# Editing a minibinder against a streptococcal YdhG-like protein

The target was a YdhG-like domain-containing protein from Streptococcus.

Target sequence: MKENKNAVTAYIAARPESHQQQLESLRNLIVSQLPDSVIEGMAWSMPSYWEKTYLIHFQDYSNHMNLYIGPEAVDHFSTIYANLRFSKRGIKLTYEESLPQEEIKAMLKWLYDTYAQ

Starting binder sequence: QTEEEEEQERKERTMSEMAEELEEEMEEAGGDSMEALEQLLRQILEAAEIAEEYLEEIRENDDEGSEEYRQQRLIYLFWARAAQAILNLLNASQ

Predicted structure:
Amino acid sequence: MKENKNAVTAYIAARPESHQQQLESLRNLIVSQLPDSVIEGMAWSMPSYWEKTYLIHFQDYSNHMNLYIGPEAVDHFSTIYANLRFSKRGIKLTYEESLPQEEIKAMLKWLYDTYAQ
Amino acid sequence: QTEEEEEQERKERTMSEMAEELEEEMEEAGGDSMEALEQLLRQILEAAEIAEEYLEEIRENDDEGSEEYRQQRLIYLFWARAAQAILNLLNASQ
Repeated sequence: MKENKNAVTAYIAARPESHQQQLESLRNLIVSQLPDSVIEGMAWSMPSYWEKTYLIHFQDYSNHMNLYIGPEAVDHFSTIYANLRFSKRGIKLTYEESLPQEEIKAMLKWLYDTYAQ
Repeated sequence: QTEEEEEQERKERTMSEMAEELEEEMEEAGGDSMEALEQLLRQILEAAEIAEEYLEEIRENDDEGSEEYRQQRLIYLFWARAAQAILNLLNASQ
């Protein structure tokens, strides 16, 4: 995957205005928690983060966003964070609620330790 | 007519972008060994399944007529066809 921070900025800017603040907050959280060696760009038509393999993606939908952490991470964290809305491959995050910051930080660390080291 | 030409151009841009993504996935998988092809297949299947989830979300909102639905359908079909082609290669190399 190629580094392309401008494409992620453009992706968020193209979303409905009411979604943009939370998408940018999620982006900033991911960037701040992952080492500088992690590549940010676009893959599979979504903002994506890569070192050795894909670590995490996020995608905007009509009424929510999905944070894609992969099925192994879902299996691990769904038994720990009962308050989150897990799907097969990620977490559904509403625009009406605050981001679950501590939970996302834990997932980012786990993803990096598991796949990028 | 003009509308059809614009739709065709959007499809061609989408397919070109998807072909570039597939080329990058192939480079990241490394080599043409059975193990590299199996890893590539896993990544492509993941991309296809995410695209399929997106299509289902749009259908649940009764928005199948949208440009976004048409775009995601092309993306899904591209990944699904790529996955089948790799699977055929794996089966033929045995």

All structures and binding effects described here were computed, not measured.

## E28D and E53L

Binder Glu28, in helix 1, hydrogen-bonded to the backbone of target Met1, while Glu53, in helix 2, grazed target Tyr68, Lys88 and Arg89. The calculation favored this mutant over the start, making it the reference, the design on which further edits were built. Asp28 kept the hydrogen bond and added packing against target Trp50, Leu53 only brushed Tyr68, and binder Trp79 reached target Trp44. The shorter acid may have fitted more snugly, though either edit could have been responsible.

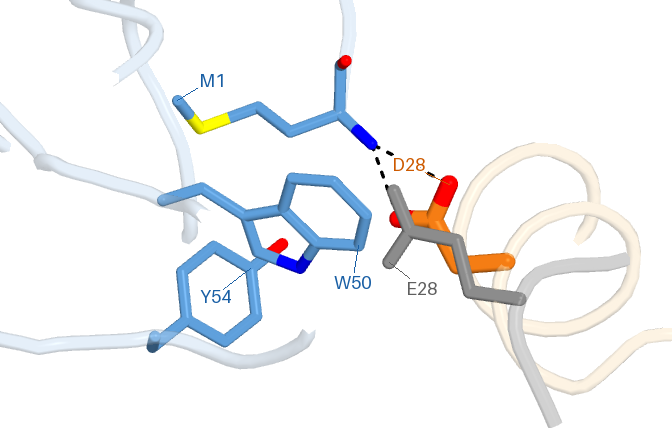
E28D beside target Met1, Trp50 and Tyr54, with the old side chain gray, the new one orange and target residues blue. These views use one predicted model apiece and draw its polar contacts as dashes; the description keeps to bonds found in a majority of the models.

## Q43W and Y54L

In helix 2, binder Gln43 hydrogen-bonded to target Thr53, and binder Tyr54 lay against target Gln59 and Tyr61. Replacing both brought a large predicted loss, and no reliable pose emerged. Tryptophan may have crowded the glutamine's site, or leucine may have fallen short of the surface that tyrosine covered.

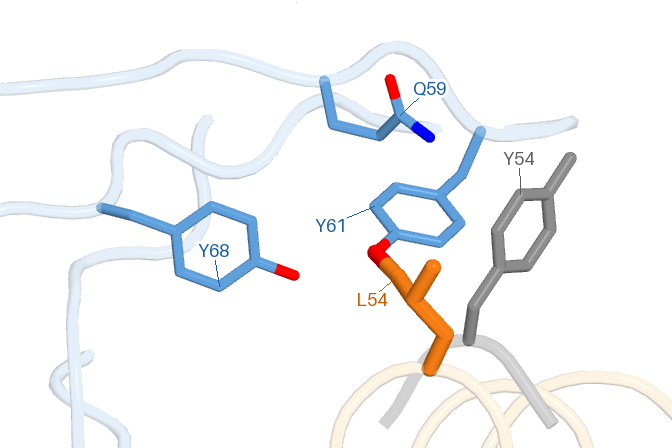
Y54L with target Gln59, Tyr61 and Tyr68.

## D28F and Q39M

Binder Asp28 engaged target Met1 and Trp50, whereas Gln39, in helix 2, hardly met target Thr53. This mutant was less likely to bind, by the model. Phe28 packed against Met1 and Trp50 but could not supply a side-chain hydrogen bond, and Met39 found no lasting partner. Binder Glu25 also shifted from target Trp44 and Tyr54 toward Met1, suggesting that the extra nonpolar surface did not repay the disturbed polar contacts.

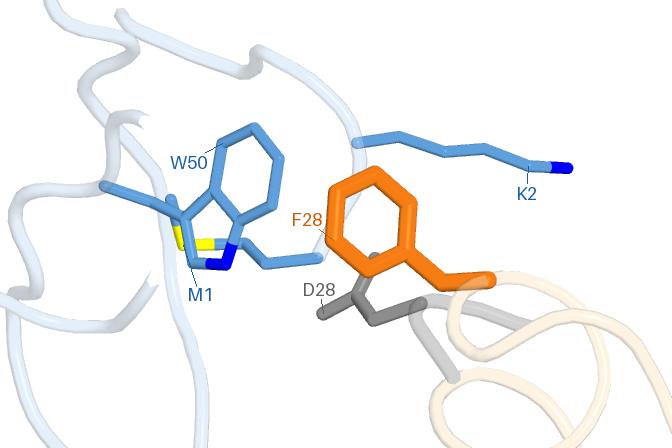
D28F near target Met1, Lys2 and Trp50, with the old binder laid onto the new pose.

## E25W and I50V

Binder Glu25, in helix 1, hydrogen-bonded to target Trp44 and Tyr54, and Ile50, in helix 2, nestled against target Trp44, Met46 and Tyr68. The calculation strongly disfavored the pair and could not place the binder with confidence. Tryptophan removed a hydrogen-bond acceptor and valine shortened a hydrophobic contact, so either could have loosened the hold on Trp44.

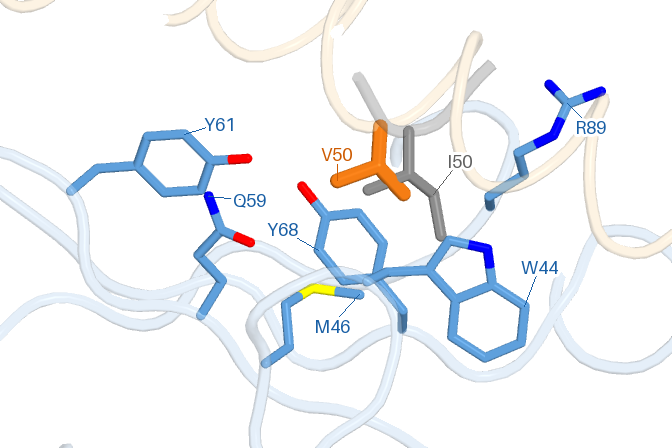
I50V among target Trp44, Met46, Tyr68 and their neighbors.

## E21A, E46V and E49F

Binder Glu21, in helix 1, packed against target Trp44 and hydrogen-bonded to its backbone. In helix 2, Glu46 touched target Trp44 and Arg89, and Glu49 formed salt bridges with target Lys88 and Arg89. The predicted loss was large, with no dependable pose. Stripping these carboxylates probably cost both backbone recognition and charge pairing, in unknown proportions.

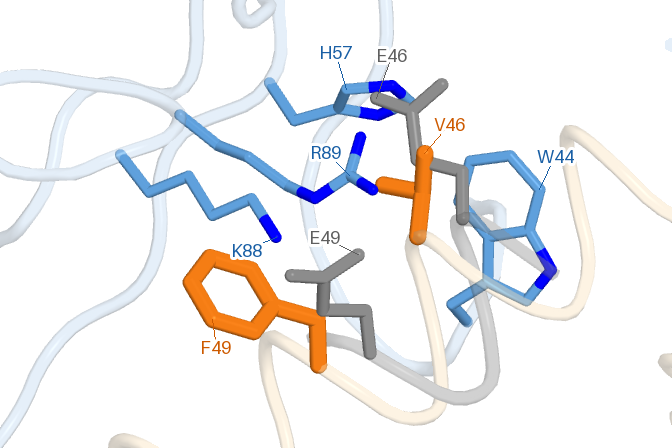
E46V and E49F near target Trp44, His57, Lys88 and Arg89.

## E25V and N61M

Binder Glu25 bridged target Trp44 and Tyr54, while Asn61, in helix 2, skimmed target Ser62. The model rated the mutant less likely to bind. Val25 packed against Trp44 without the hydrogen bonds, Met61 made no steady contact, and binder Ile50 slipped off Trp44. As with E25W, losing the acceptor was a plausible cause, although neither edit at 25 was tested alone.

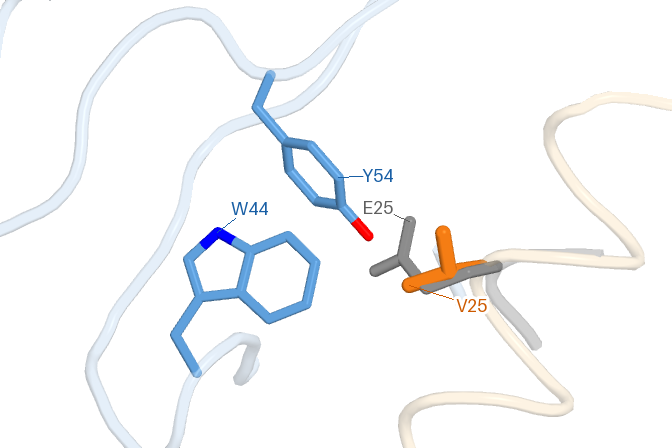
E25V beside target Trp44 and Tyr54.

## A47R and E49D

Binder Ala47, in helix 2, sat against target Trp44, and Glu49 paired with target Lys88 and Arg89. This combination was heavily disfavored by the calculation, which left the pose uncertain. Arginine may have been too large for the alanine's space, while aspartate preserved the charge but perhaps lacked the reach.

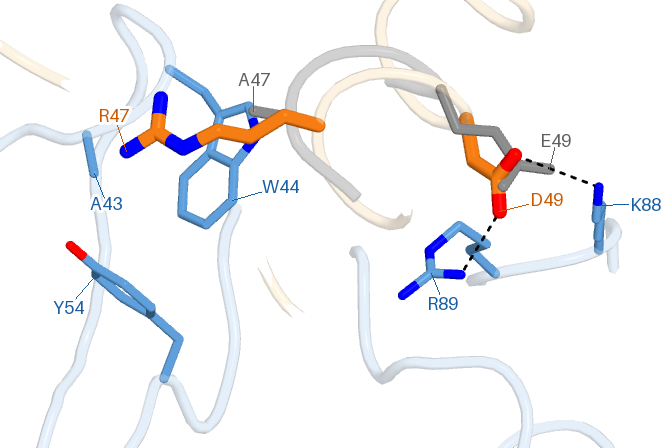
E49D and A47R with target Trp44, Lys88, Arg89 and nearby residues.

## E24A and E46K

Binder Glu24, in helix 1, lightly touched target Lys2, and Glu46 lay against target Trp44 and Arg89. A large predicted loss followed. The pose shifted, Ala24 had no lasting contact, and Lys46 kept Trp44 but left Arg89. Repulsion between the new lysine and that arginine was a likely contributor.

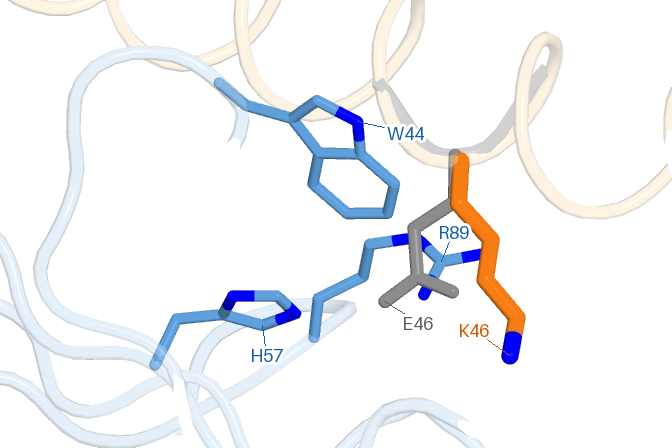
E46K near target Trp44, His57 and Arg89.

## Y54R

Binder Tyr54 rested against target Gln59 and Tyr61. Arginine here gave a predicted gain, and the mutant became the reference. Arg54 retained that packing and added hydrogen bonds to Gln59 and the backbone of target Trp44, although binder Glu21 and Gln43 lost hydrogen bonds of their own. A long side chain ending in hydrogen-bond donors apparently suited this partly aromatic, partly polar surface.

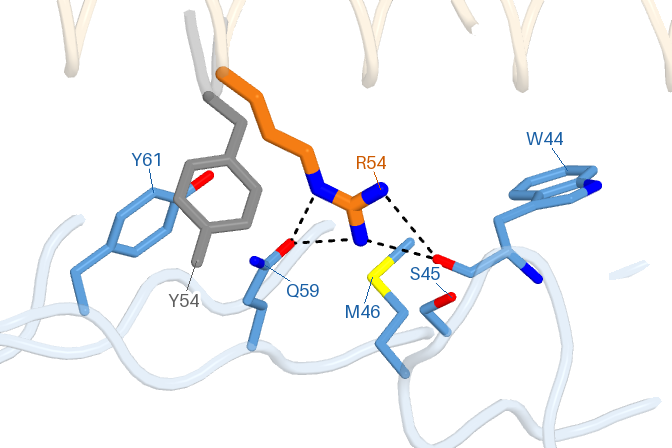
Y54R with target Trp44, Ser45, Met46, Gln59 and Tyr61.

## Q43G, D63K and W79F

Binder Gln43 now packed against target Trp50 and Tyr54, Asp63 occupied a loop with no steady target contact, and Trp79, in helix 3, touched target Trp44. By the model, the mutant was much less likely to bind, and it had no convincing pose. Glycine and phenylalanine both reduced the available packing surface, which may explain the result.

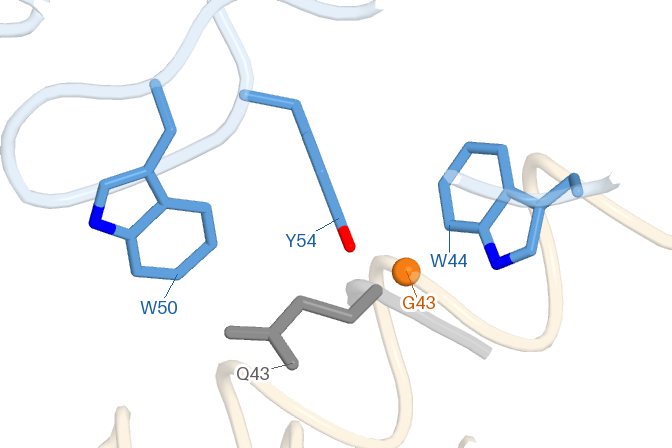
Q43G near target Trp44, Trp50 and Tyr54, with the mutant laid onto the earlier pose.

## E24F, I44A and Q72Y

Binder Glu24, Ile44 (helix 2) and Gln72 (helix 3) all lacked steady target contacts. The calculation favored the mutant, which took over as the reference. In a shifted pose, Phe24 packed against target Lys2, and Tyr72 met target Ser45 and hydrogen-bonded to target Gln59, while Ala44 stayed out of contact. Binder Met18 reached target Trp44, and Glu21 regained its bond to that residue's backbone. The new rings plausibly extended the interface, though an indirect effect of Ala44 could not be excluded.

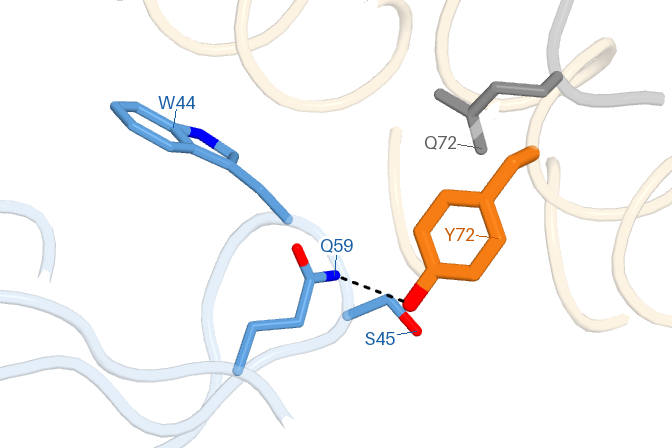
Q72Y beside target Trp44, Ser45 and Gln59.

## M34L and W79F

Binder Met34, in helix 2, had no regular target partner, whereas Trp79 leaned on target Trp44. The outcome was a large predicted loss without a trustworthy pose. Both mutants containing W79F had fared badly, hinting that the larger ring mattered, but Leu34 might also have disturbed the binder's own packing.

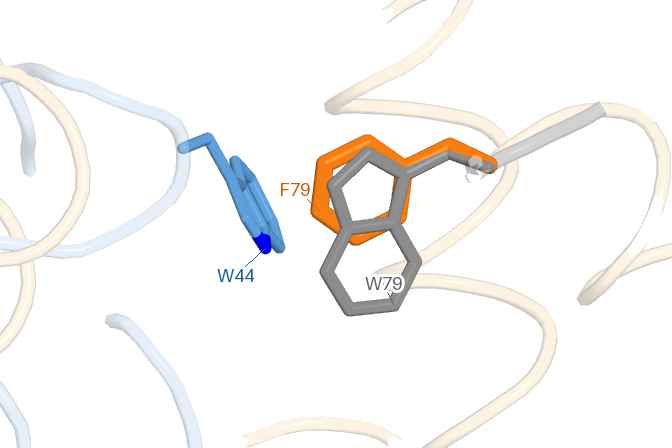
W79F and target Trp44, with the mutant laid onto the earlier pose.

## Q43G

In the reference, binder Gln43 packed against target Trp44 and Tyr54. Glycine alone was strongly disfavored by the calculation. Gly43 scarcely touched Trp44, the pose moved, and binder Met18 and Glu25 lost their respective packing and hydrogen bond with Trp44. The glutamine probably braced this aromatic patch, and glycine's flexibility may also have weakened the helix.

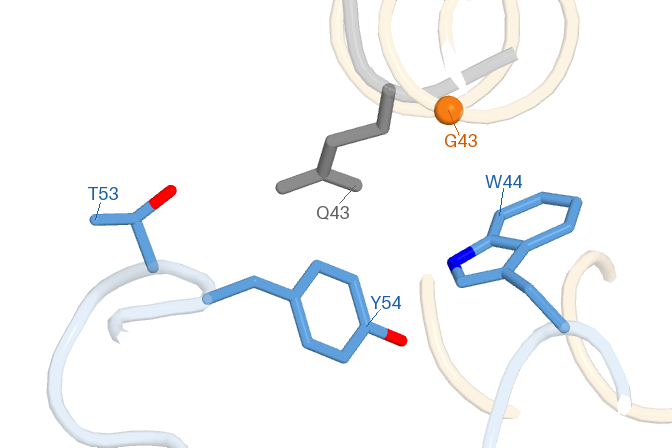
Q43G with target Trp44, Thr53 and Tyr54.

## Q43G and E49L

Binder Gln43 adjoined target Trp44 and Tyr54, and Glu49 formed salt bridges to target Lys88 and Arg89. The model found this mutant far less likely to bind and gave no credible pose. Leucine could not pair with those charges, but since Q43G alone produced a large predicted loss, the cost of E49L remained unclear.

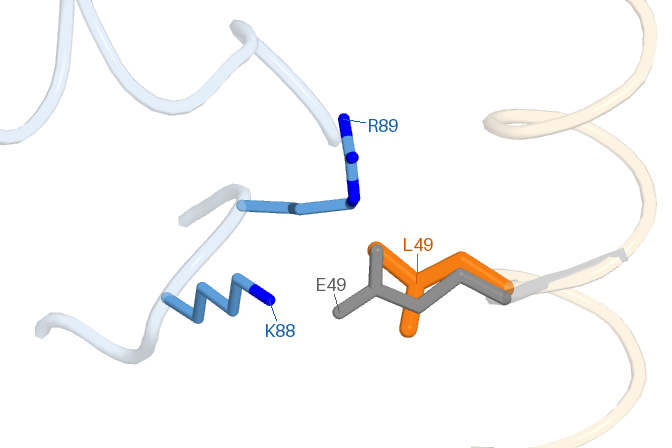
E49L near target Lys88 and Arg89, with the mutant laid onto the earlier pose.

## Q43G, L53E and A82Q

Besides Gln43 at the aromatic patch, these edits replaced binder Leu53, which grazed target Tyr61 and Tyr68, and Ala82, a helix 3 residue without steady target contact. The predicted loss was large. In an altered pose, Glu53 hydrogen-bonded to target Ser87 and the Lys88 backbone, while Gln82 found no partner. The new bonds evidently did not offset the disruption around target Trp44, which resembled that from Q43G alone.

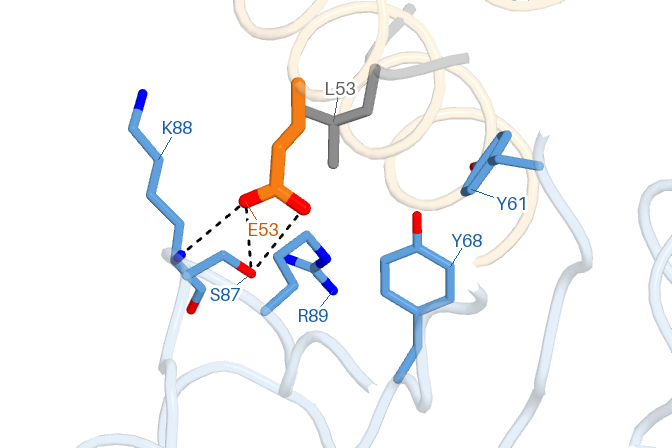
L53E among target Tyr61, Tyr68, Ser87, Lys88 and Arg89.

## E52Q and E67M

Neither binder Glu52, in helix 2, nor Glu67, in helix 3, made steady contact with the target. The calculation strongly disfavored the mutant, and no secure pose was found. The contacts offered no explanation.

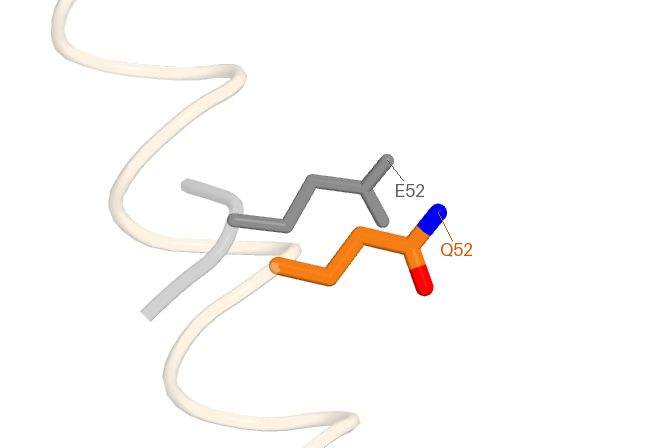
E52Q, with no target residue close enough to be drawn.

## L53E and L90I

Binder Leu53 brushed target Tyr61 and Tyr68, and Leu90, in helix 3, had no stable target contact. The mutant was less likely to bind, by the model. Glu53 only skirted target Asn66, Tyr68, Ser87, Lys88 and Arg89, and Ile90 stayed clear. Together with the earlier predicted gain involving E53L, this suggested a preference for leucine, although position 53 was never changed alone.

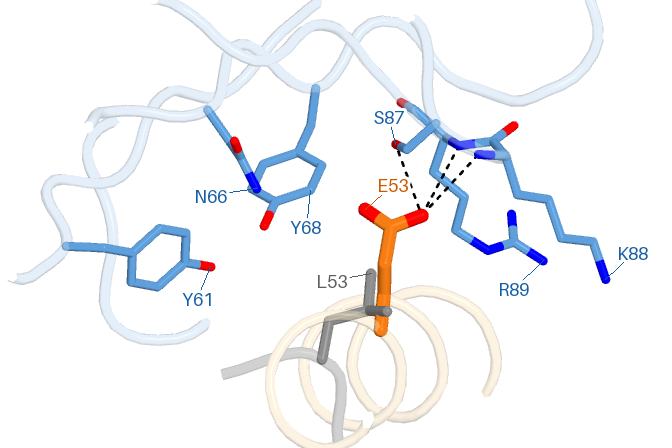
L53E with target Tyr68, Lys88, Arg89 and surrounding residues.

## A47L, I50W and Q71Y

Binder Ala47 and Ile50 both pressed against target Trp44, with Ile50 also meeting target Met46 and Tyr68. Gln71, in helix 3, just reached target Ser45. Enlarging all three brought a large predicted loss and no well-defined pose. The center of the interface probably had little room for added bulk.

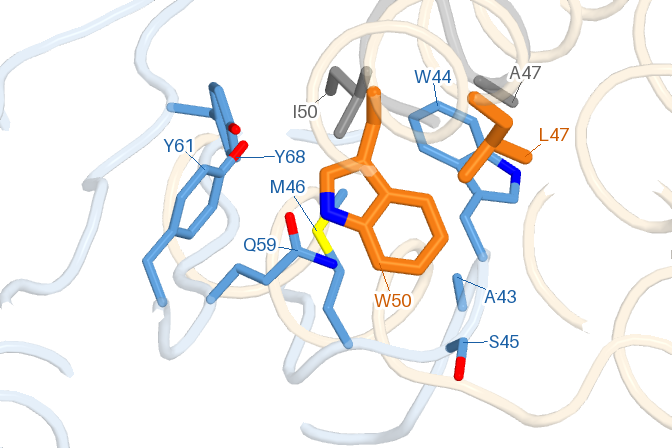
I50W and A47L near target Trp44, Met46 and Tyr68, with the mutant laid onto the earlier pose.

## E6R, E21D and E23R

In helix 1, binder Glu6 and Glu23 had no steady target contacts, while Glu21 touched target Ala43 and hydrogen-bonded to the backbone of target Trp44. The calculation favored this mutant, and it became the reference. Asp21 kept those contacts and added packing against Trp44, although binder Tyr72 left target Ser45. Neither arginine engaged the target. The shorter acid may have fitted better, or the arginines may have eased repulsion within the acidic helix.

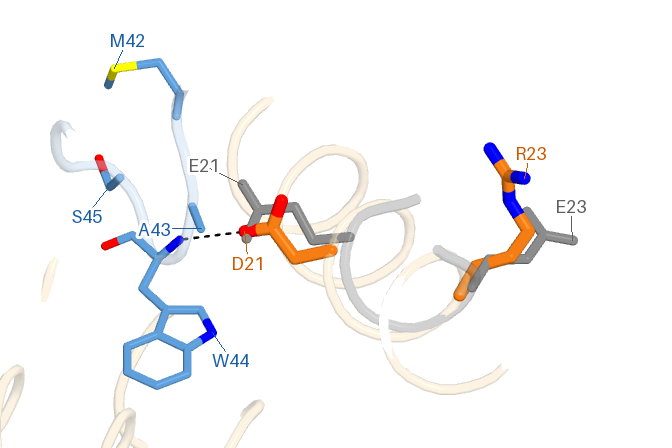
E21D and E23R near target Met42, Ala43, Trp44 and Ser45.

## The resulting design

This last reference was the best design overall, carrying E6R, E21D, E23R, E24F, E28D, I44A, E53L, Y54R and Q72Y. It had a confidently modelled interface and a large predicted gain over the start.

Final binder sequence: QTEEEREQERKERTMSEMAEDLRFEMEDAGGDSMEALEQLLRQALEAAEIAELRLEEIRENDDEGSEEYRQYRLIYLFWARAAQAILNLLNASQ

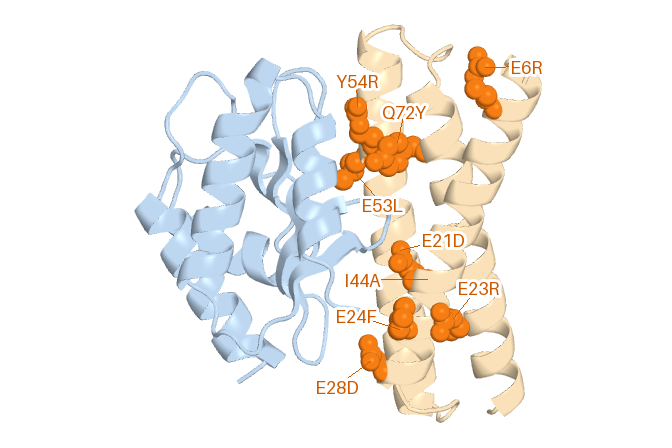
The final complex, with the target pale blue, the binder pale orange and side chains differing from the start shown as orange spheres.

## What the target wants from a binder

The predictions favored enclosing target Trp44 with all three binder helices. Binder Met18, Gln43, Ala47, Ile50 and Trp79 supplied packing, with the results pointing to a small residue at 47, a medium hydrophobic one at 50 and a large aromatic at 79. Acids at binder 21 and 25 accepted hydrogen bonds, from the target's Trp44 backbone and from its Trp44 and Tyr54, respectively.

Around this center, the favored design set binder Glu46 and Glu49 against the target's basic Lys88–Arg89 patch, Asp28 against target Met1 and Trp50, and Phe24 against target Lys2. Binder Tyr72 hydrogen-bonded to target Gln59. Arginine was preferred to tyrosine at binder 54, though only its packing against target Tyr61, shared with binder Glu57, persisted in the final model.

The predictions argued most directly against glycine at binder 43. They also discouraged bulk at 47 and 50, nonpolar replacements for the interface acids, a positive charge at 46 and a shorter side chain at 49, 50 or 79. Those warnings were less certain, because each came from edits made in combination.